Replacements in a minibinder against an archaeal NIPSNAP protein

A phenylalanine on a target helix marked the site, lying among hydrophobic side chains from both the sheet and the helix of the starting binder. The target was a NIPSNAP domain-containing protein from Candidatus Bathyarchaeota archaeon, and the design was a 72-residue minibinder. All structures were modeled, so every binding effect is a prediction rather than a measurement.

Target sequence: MVYSEMKGETLLRYITFCEMTTDFLKKPLDERKEFIPKWSQTAKKYGIKLLFWGMPMGVNEHIVLVFETNESGKYFMFQREWLGLGTEEAGKYIKKSRTVTVY

Starting binder: KYILLSSDWDFDDDGNLSKVKLVFRGEDDDDPVVIDIVLDPDGDVVEVKSSDNAEELLLIILEFLRDFRRRQ

Predicted structure:
């Protein structure tokens, strides 16, 4: 009973900090920002909404993203495509990602 | 059945997946399920640390990671 209630009614927010590669950071700011709508489009395929993004200061990471979904399992599948796992894109632009969940 | 609480993905300087740490909350346990995996540059798992309640989910994650390597 408890899981059904949480699973069906709980909105989850995933805060993801990304440390980017040198190849990404060499790009002009405008080109770096073009990744955001592409990532938002990828998330949308999995029913995930990008709520916020930013370029944080005071931490090692270069980009912060906040995603929202009520389907935690789809967030894991989104991460596979977003990180490019199994493709030549893996590790090309994102060096490390660190995601925490907020409810 | 599980909610993902955190996920950490690390790539080495050549773009190879080198570390994955996943934390889940299961339906029957207040303790989180923790799975910590180290891979070599060929994509083979060389280290696994997991909490006692992780056995079922670990098998799923290992299969997921194996599928990533089938196309290399």
């Amino acid at each position: 009973m408890v899981y059904s209630e949480m699973k069906g009614e709980t909105l989850l927010r995933y805060i993801t900090f990304c440390e980017m590669t040198t190849d990404f950071l060499k790009k002009p700011l405008d080109e770096r920002k073009e990744f955001i709508p592409k990532w938002s489009q990828t998330a949308k395929k999995y029913g995930i909404k990008l709520l916020f993004w930013g370029m944080p200061m005071g931490v090692n990471e270069h980009i912060v993203l906040v995603f929202e979904t009520n389907e935690s399992g789809k967030y894991f599948m989104f991460q596979r495509e977003w990180l490019g796992l199994g493709t030549e894109e893996a590790g090309k632009y994102i060096k490390k990602s660190r995601t925490v969940t907020v409810y | 059945k599980y909610i993902l609480l955190s996920s950490d993905w690390d790539f080495d300087d050549d773009g190879n997946l080198s570390k994955v740490k996943l934390v889940f909350r299961g339906e029957d346990d207040d303790d989180p399920v923790v799975i910590d995996i180290v891979l070599d540059p060929d994509g083979d798992v060389v280290e696994v640390k997991s909490s006692d309640n992780a056995e079922e989910l670990l098998l799923i994650i290992l299969e997921f990671l194996r599928d990533f390597r089938r196309r290399q």

The binder's first strand paired, backbone to backbone, with the target strand running from K95 to T101. Binder W9, L22, I61 and F64 gathered around the phenylalanine, target F76, while binder F11 and F68 lay against the loop holding target L85. This design served as the first lead.

The D28G variant was predicted to bind about as well as the current lead, and was set aside. Neither aspartate nor glycine at this loop position kept steady contact with the target. A hydrogen bond from binder R25 to target Y103 disappeared at no apparent cost.

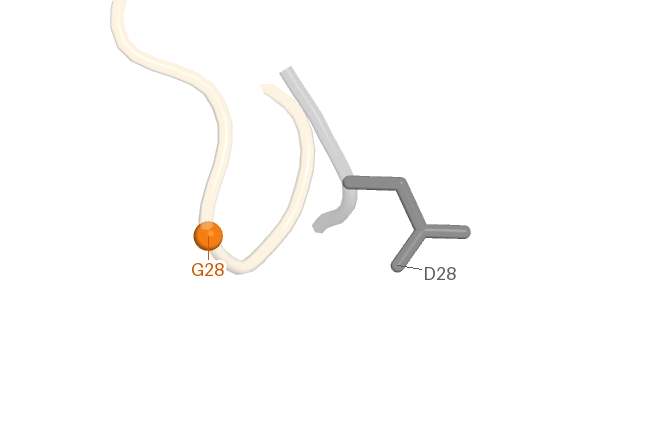
D28G, with the old binder laid onto the new pose, the old residue gray and the new orange; target residues would be blue, but none is close enough to draw. Here and below, any dashes link polar atoms that lie close in one sampled model; the text follows the consensus of the predictions, so the two can differ.

D10Y, on the first strand, was best thought of as neutral for predicted binding, and was not kept. Tyrosine rested against target K96 as aspartate had, and binder F11 picked up contact with target K95. A negative charge beside K96 seemed dispensable.

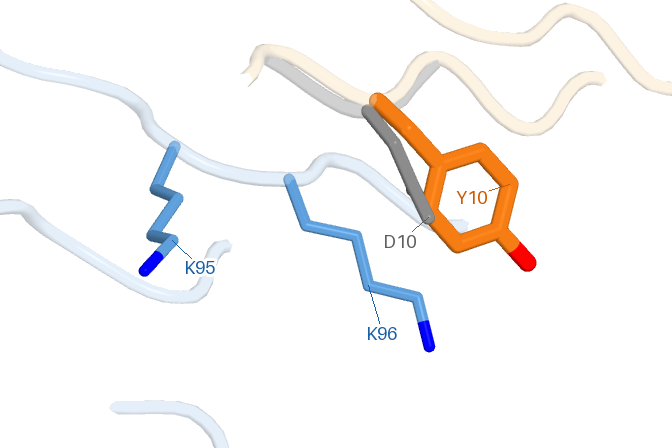
D10Y beside target K95 and K96.

For D10N, the computed binding result was parity with the current lead, which stayed. Asparagine preserved the contact with target K96 and roughly the shape of aspartate, making this a cleaner indication that the charge contributed little.

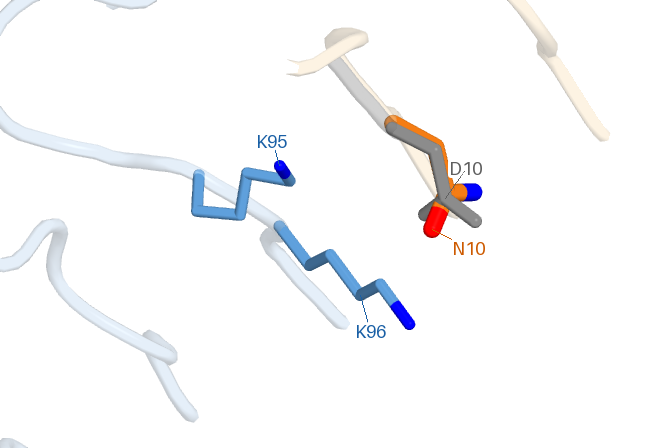
D10N with target K95 and K96.

The L4R variant was predicted to be a weaker binder than the current lead, and was dropped. On the first strand, leucine had nestled against target Y14 and Y75, its backbone hydrogen-bonded to target S72 and T101. Arginine gave all of this up and lay against target Y103. The aromatic patch probably suited leucine better than a long, charged chain, and new contacts from binder W9 and F24 apparently did not compensate.

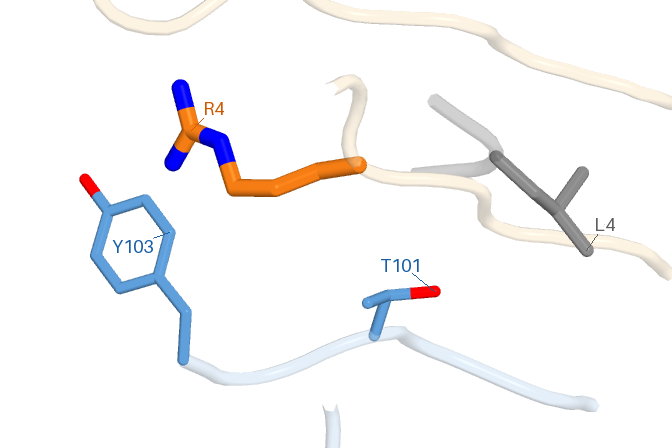
L4R near target T101 and Y103, with the old binder laid onto the new pose.

L4F with S6E amounted to a downgrade in predicted binding, and neither was kept. Phenylalanine still met target Y14 and Y75, but its backbone lost the hydrogen bond to target S72. Further along the strand, serine had grazed target T99, V100 and T101, whereas glutamate grazed only T99. The larger ring or the added charge could have been responsible.

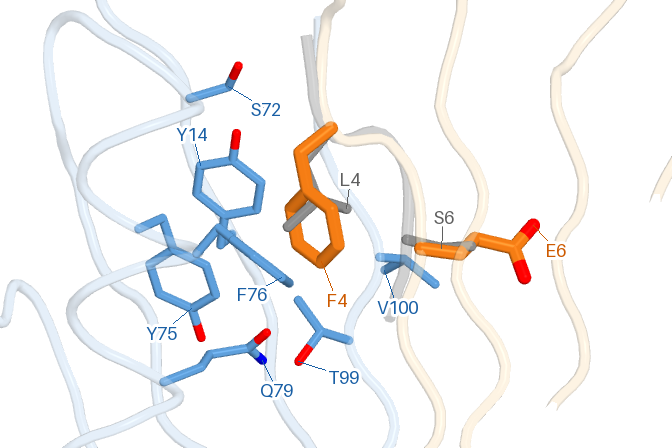
L4F and S6E among target Y14, S72, Y75, F76, Q79, T99 and V100.

When binding was computed for E27D, it came out level with the current lead, which stood. The shorter acid in this binder loop no longer reached target Y3, suggesting that the contact was worth little.

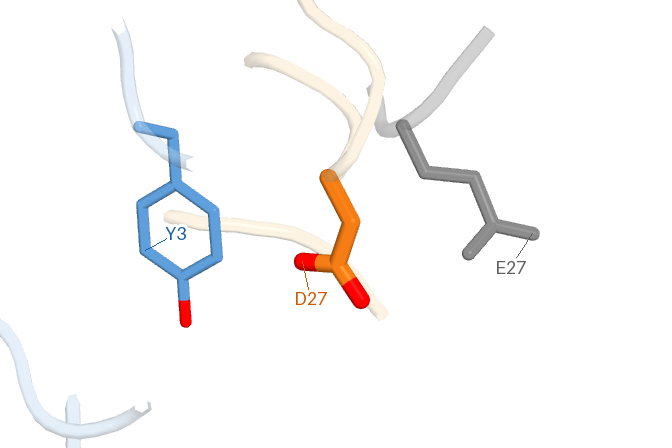
E27D with target Y3.

The E27V variant was predicted to differ little from the current lead in binding, and was left behind. Valine also lost target Y3, and the bond from binder R25 to target Y103 lapsed, as it had with aspartate. Neither length nor charge appeared important here.

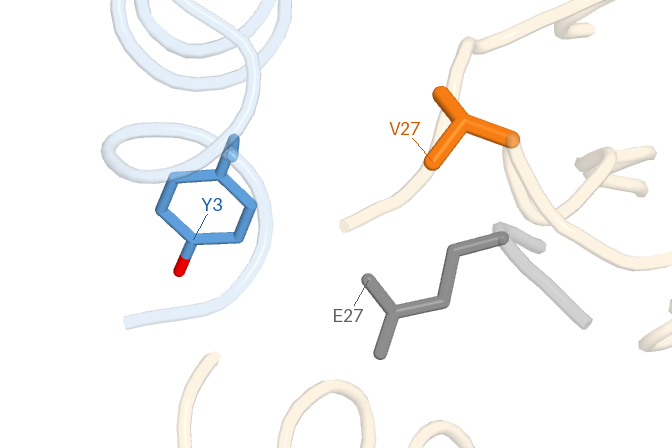
E27V with target Y3.

G15R counted as an upgrade to predicted binding and became the current lead. In the loop after the first strand, glycine had only brushed target A90 and G91. Arginine lay along target G91 and K92 and hydrogen-bonded to the backbone of target E88 and A90. Its long chain and hydrogen-donating tip suit a loop with available carbonyl oxygens, which likely explained the gain.

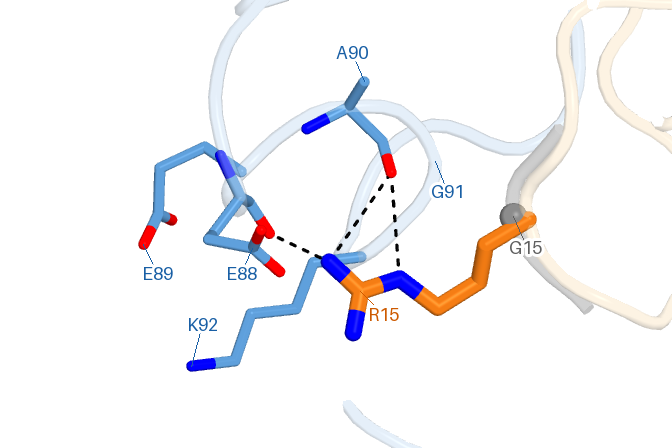
G15R beside target E88, E89, A90, G91 and K92.

Modeled binding for S6N matched the current lead, so serine stayed. Asparagine, like serine, only skimmed the target strand around T99 and T101. A new hydrogen bond from binder D8 to the backbone of target T99 brought no evident benefit.

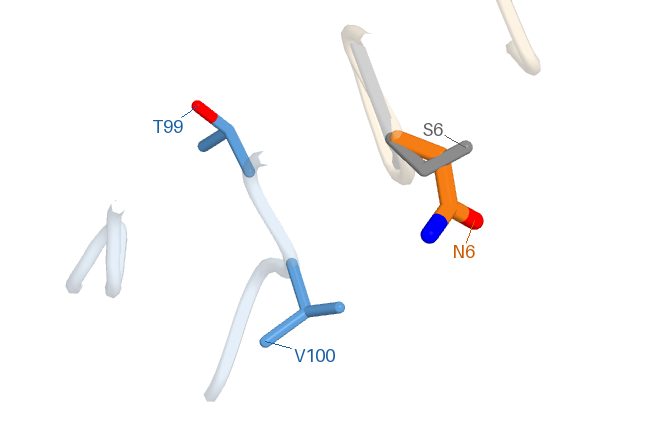
S6N with target T99 and V100.

The S6A variant was expected to bind much like the current lead, and was not carried forward. Alanine kept the same glancing contact with target T99 and T101, while binder Q72 came against target G86. The serine hydroxyl seemed unnecessary.

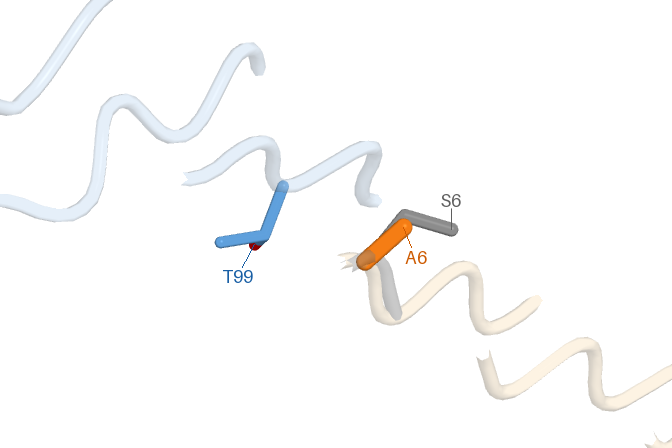
S6A with target T99.

I3R with D8E, both on the first strand, represented an upgrade in predicted binding, and both entered the current lead. Isoleucine had touched target L12, whereas arginine rested on target Y103. Aspartate had leaned on target R98, whereas glutamate only grazed S97 and R98. Nearby, binder L4 left target Y14 and S72 and regained Y75, binder S7 moved its hydrogen bond from target Q79 to Y75, and binder F24 reached target F76. This resettling against the target helix may have helped, but neither replacement could be credited alone.

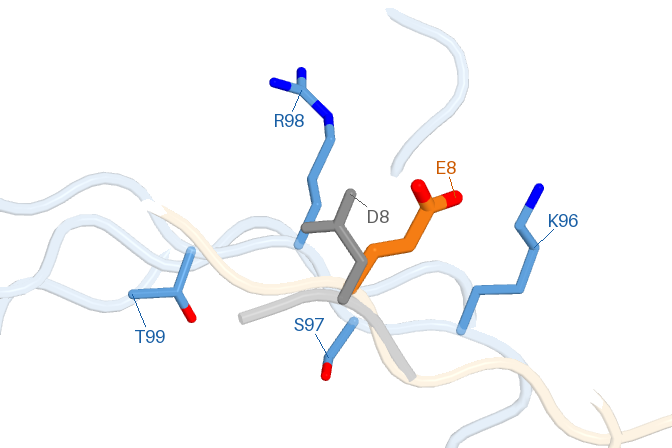
D8E with target K96, S97, R98 and T99.

For L5N with D13Y, the computed result was a large loss of binding relative to the current lead, and the pair was discarded. Asparagine retained leucine's backbone hydrogen bonds to target T101. In the binder loop, tyrosine exchanged aspartate's salt bridge with target K95 for contact with G91 and K95 and a hydrogen bond to the G91 backbone. The binder shifted, parting its R3 from target Y103 and its W9 from target F76. Asparagine's poor fit to strands or the bulky loop residue might have caused this, but the effects were not separated.

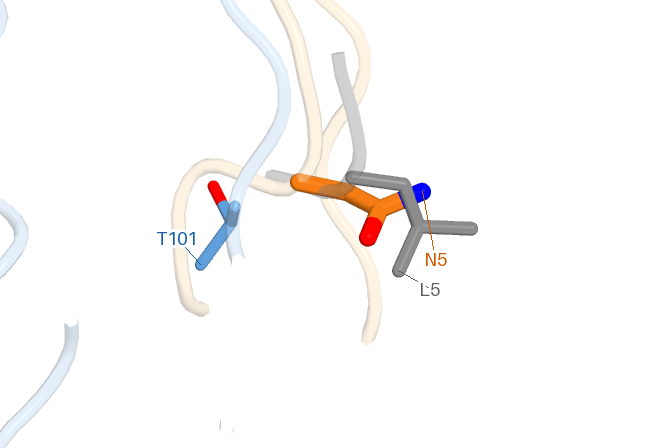
L5N with target T101.

The F68I variant was predicted to be a stronger binder than the current lead, and took its place. On the binder helix, phenylalanine had contacted target R80 and L85, and isoleucine kept only L85. Binder F64 regained target L85 and binder W9 gained a hydrogen bond to target Y75, although binder F11 lost target L83 and binder R71 approached the like-charged target R80. The smaller side chain may have let its neighbors settle better, but these mixed changes offered no clear explanation.

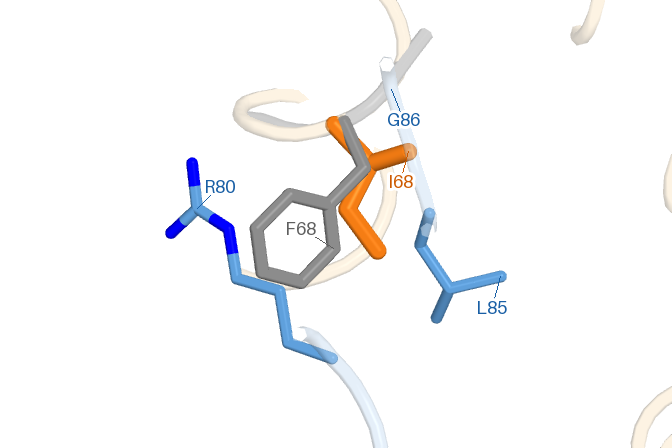
F68I with target R80, L85 and G86.

D13Q read as a neutral replacement for predicted binding, and aspartate was retained. Glutamine lost the salt bridge and scarcely reached target K95, while binder E8 formed a salt bridge with target K96. Either the original pairing mattered little or the new one made up for it.

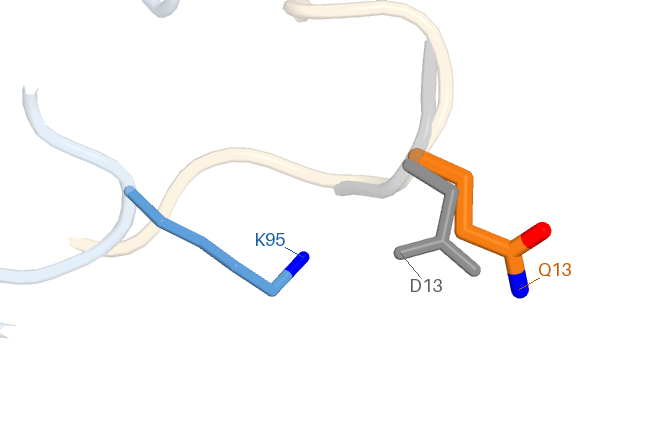
D13Q with target K95.

Binding computed for R3L was on a par with the current lead, which kept its arginine. Leucine abandoned the hydrogen bond and contact with target Y103 and turned to target L12, as the original isoleucine had. The earlier gain from I3R with D8E therefore seemed not to require arginine specifically.

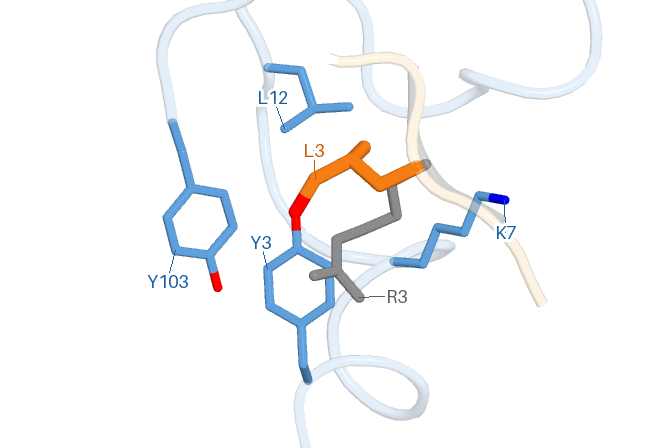
R3L among target Y3, K7, L12 and Y103.

The S6T variant was predicted to bind no differently from the current lead, and was passed over. With its extra methyl group, threonine made fuller contact with target V100 than serine had. Binder W9 lost its hydrogen bond to target Y75 and binder F64 left target L85, possibly offsetting any benefit.

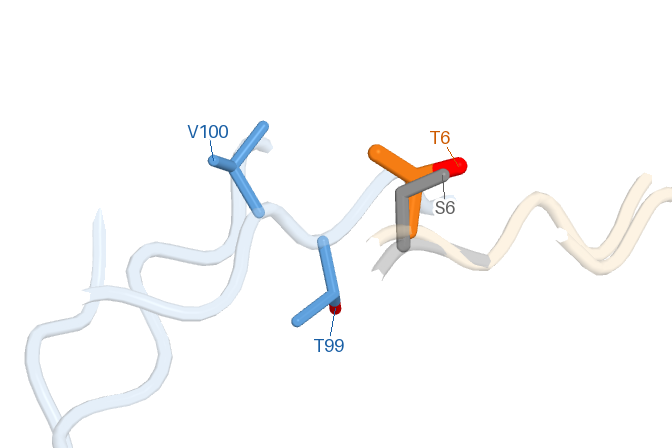
S6T with target T99 and V100.

F11Y was a severe downgrade to predicted binding, and was rejected. Like phenylalanine, tyrosine on the first strand sat against target L85, A90 and G91 and kept the backbone pairing with target K95. It also hydrogen-bonded to the backbone of target L83, but binder W9 lost its bond to target Y75 and its contact with target Q79. Fitting a hydroxyl into this largely nonpolar niche probably cost more, in lost water and disturbed neighbors, than the new bond returned.

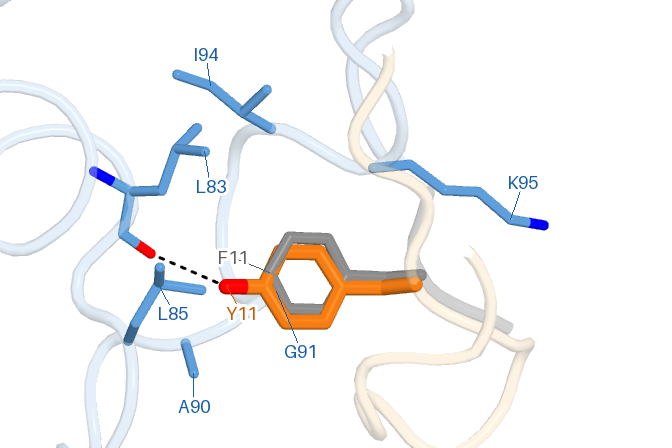
F11Y among target L83, L85, A90, G91, I94 and K95.

For L5Y, predicted binding was even with the current lead, and leucine remained. Both residues paired with target T101 through the backbone, which may explain why the ring was tolerated. An added backbone hydrogen bond to T101 and a bond from binder R3 to target T10 made no apparent difference.

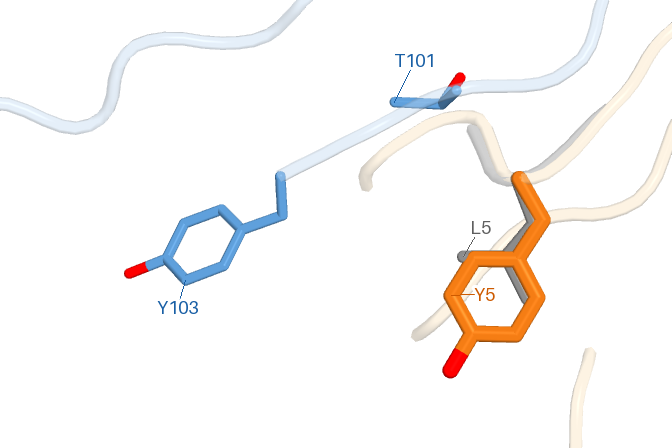
L5Y with target T101 and Y103.

The best design overall carried I3R, D8E, G15R and F68I. It was predicted to bind far better than the starting binder, and its interface was modeled with confidence.

Final binder: KYRLLSSEWDFDDDRNLSKVKLVFRGEDDDDPVVIDIVLDPDGDVVEVKSSDNAEELLLIILEFLRDIRRRQ

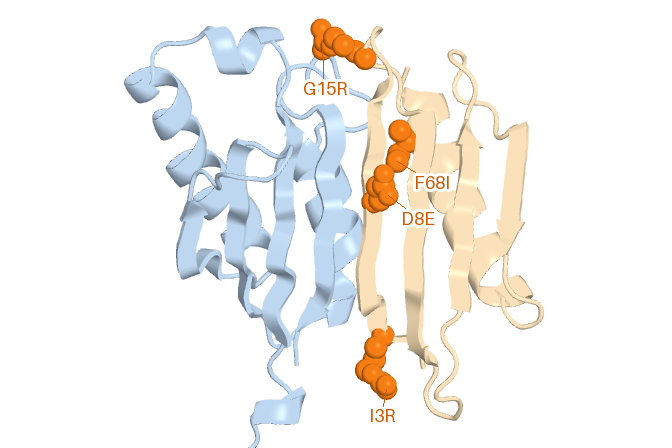
The whole final complex, with the target pale blue, the binder pale orange and the side chains that differ from the start as orange spheres.

Against this target, the predictions favored a binder strand whose positions 5, 7, 9 and 11 paired with the backbone of target T101, T99, S97 and K95, flanked by well-fitted hydrophobic side chains. They preferred leucine at binder position 4 against target Y75, and phenylalanine at 11 against target L85, A90 and G91. Binder W9, L22, F24 and F64 covered target F76, though none was tested by replacement. The clearest individual gains came from arginine at 15, bonding to the target loop's backbone, and the smaller hydrophobic isoleucine at 68, beside target L85. I3R and D8E were supported only as a pair.

Binder positions 6, 10, 27 and 28 tolerated every single replacement tried, without predicted benefit. The predictions argued against arginine at 4 and the L4F and S6E pair, and strongly against L5N with D13Y and a hydroxyl on the ring at 11. They favored offering hydrogen bonds to the target loop around E88 and A90 while keeping the side chain in the niche beside target L85 nonpolar.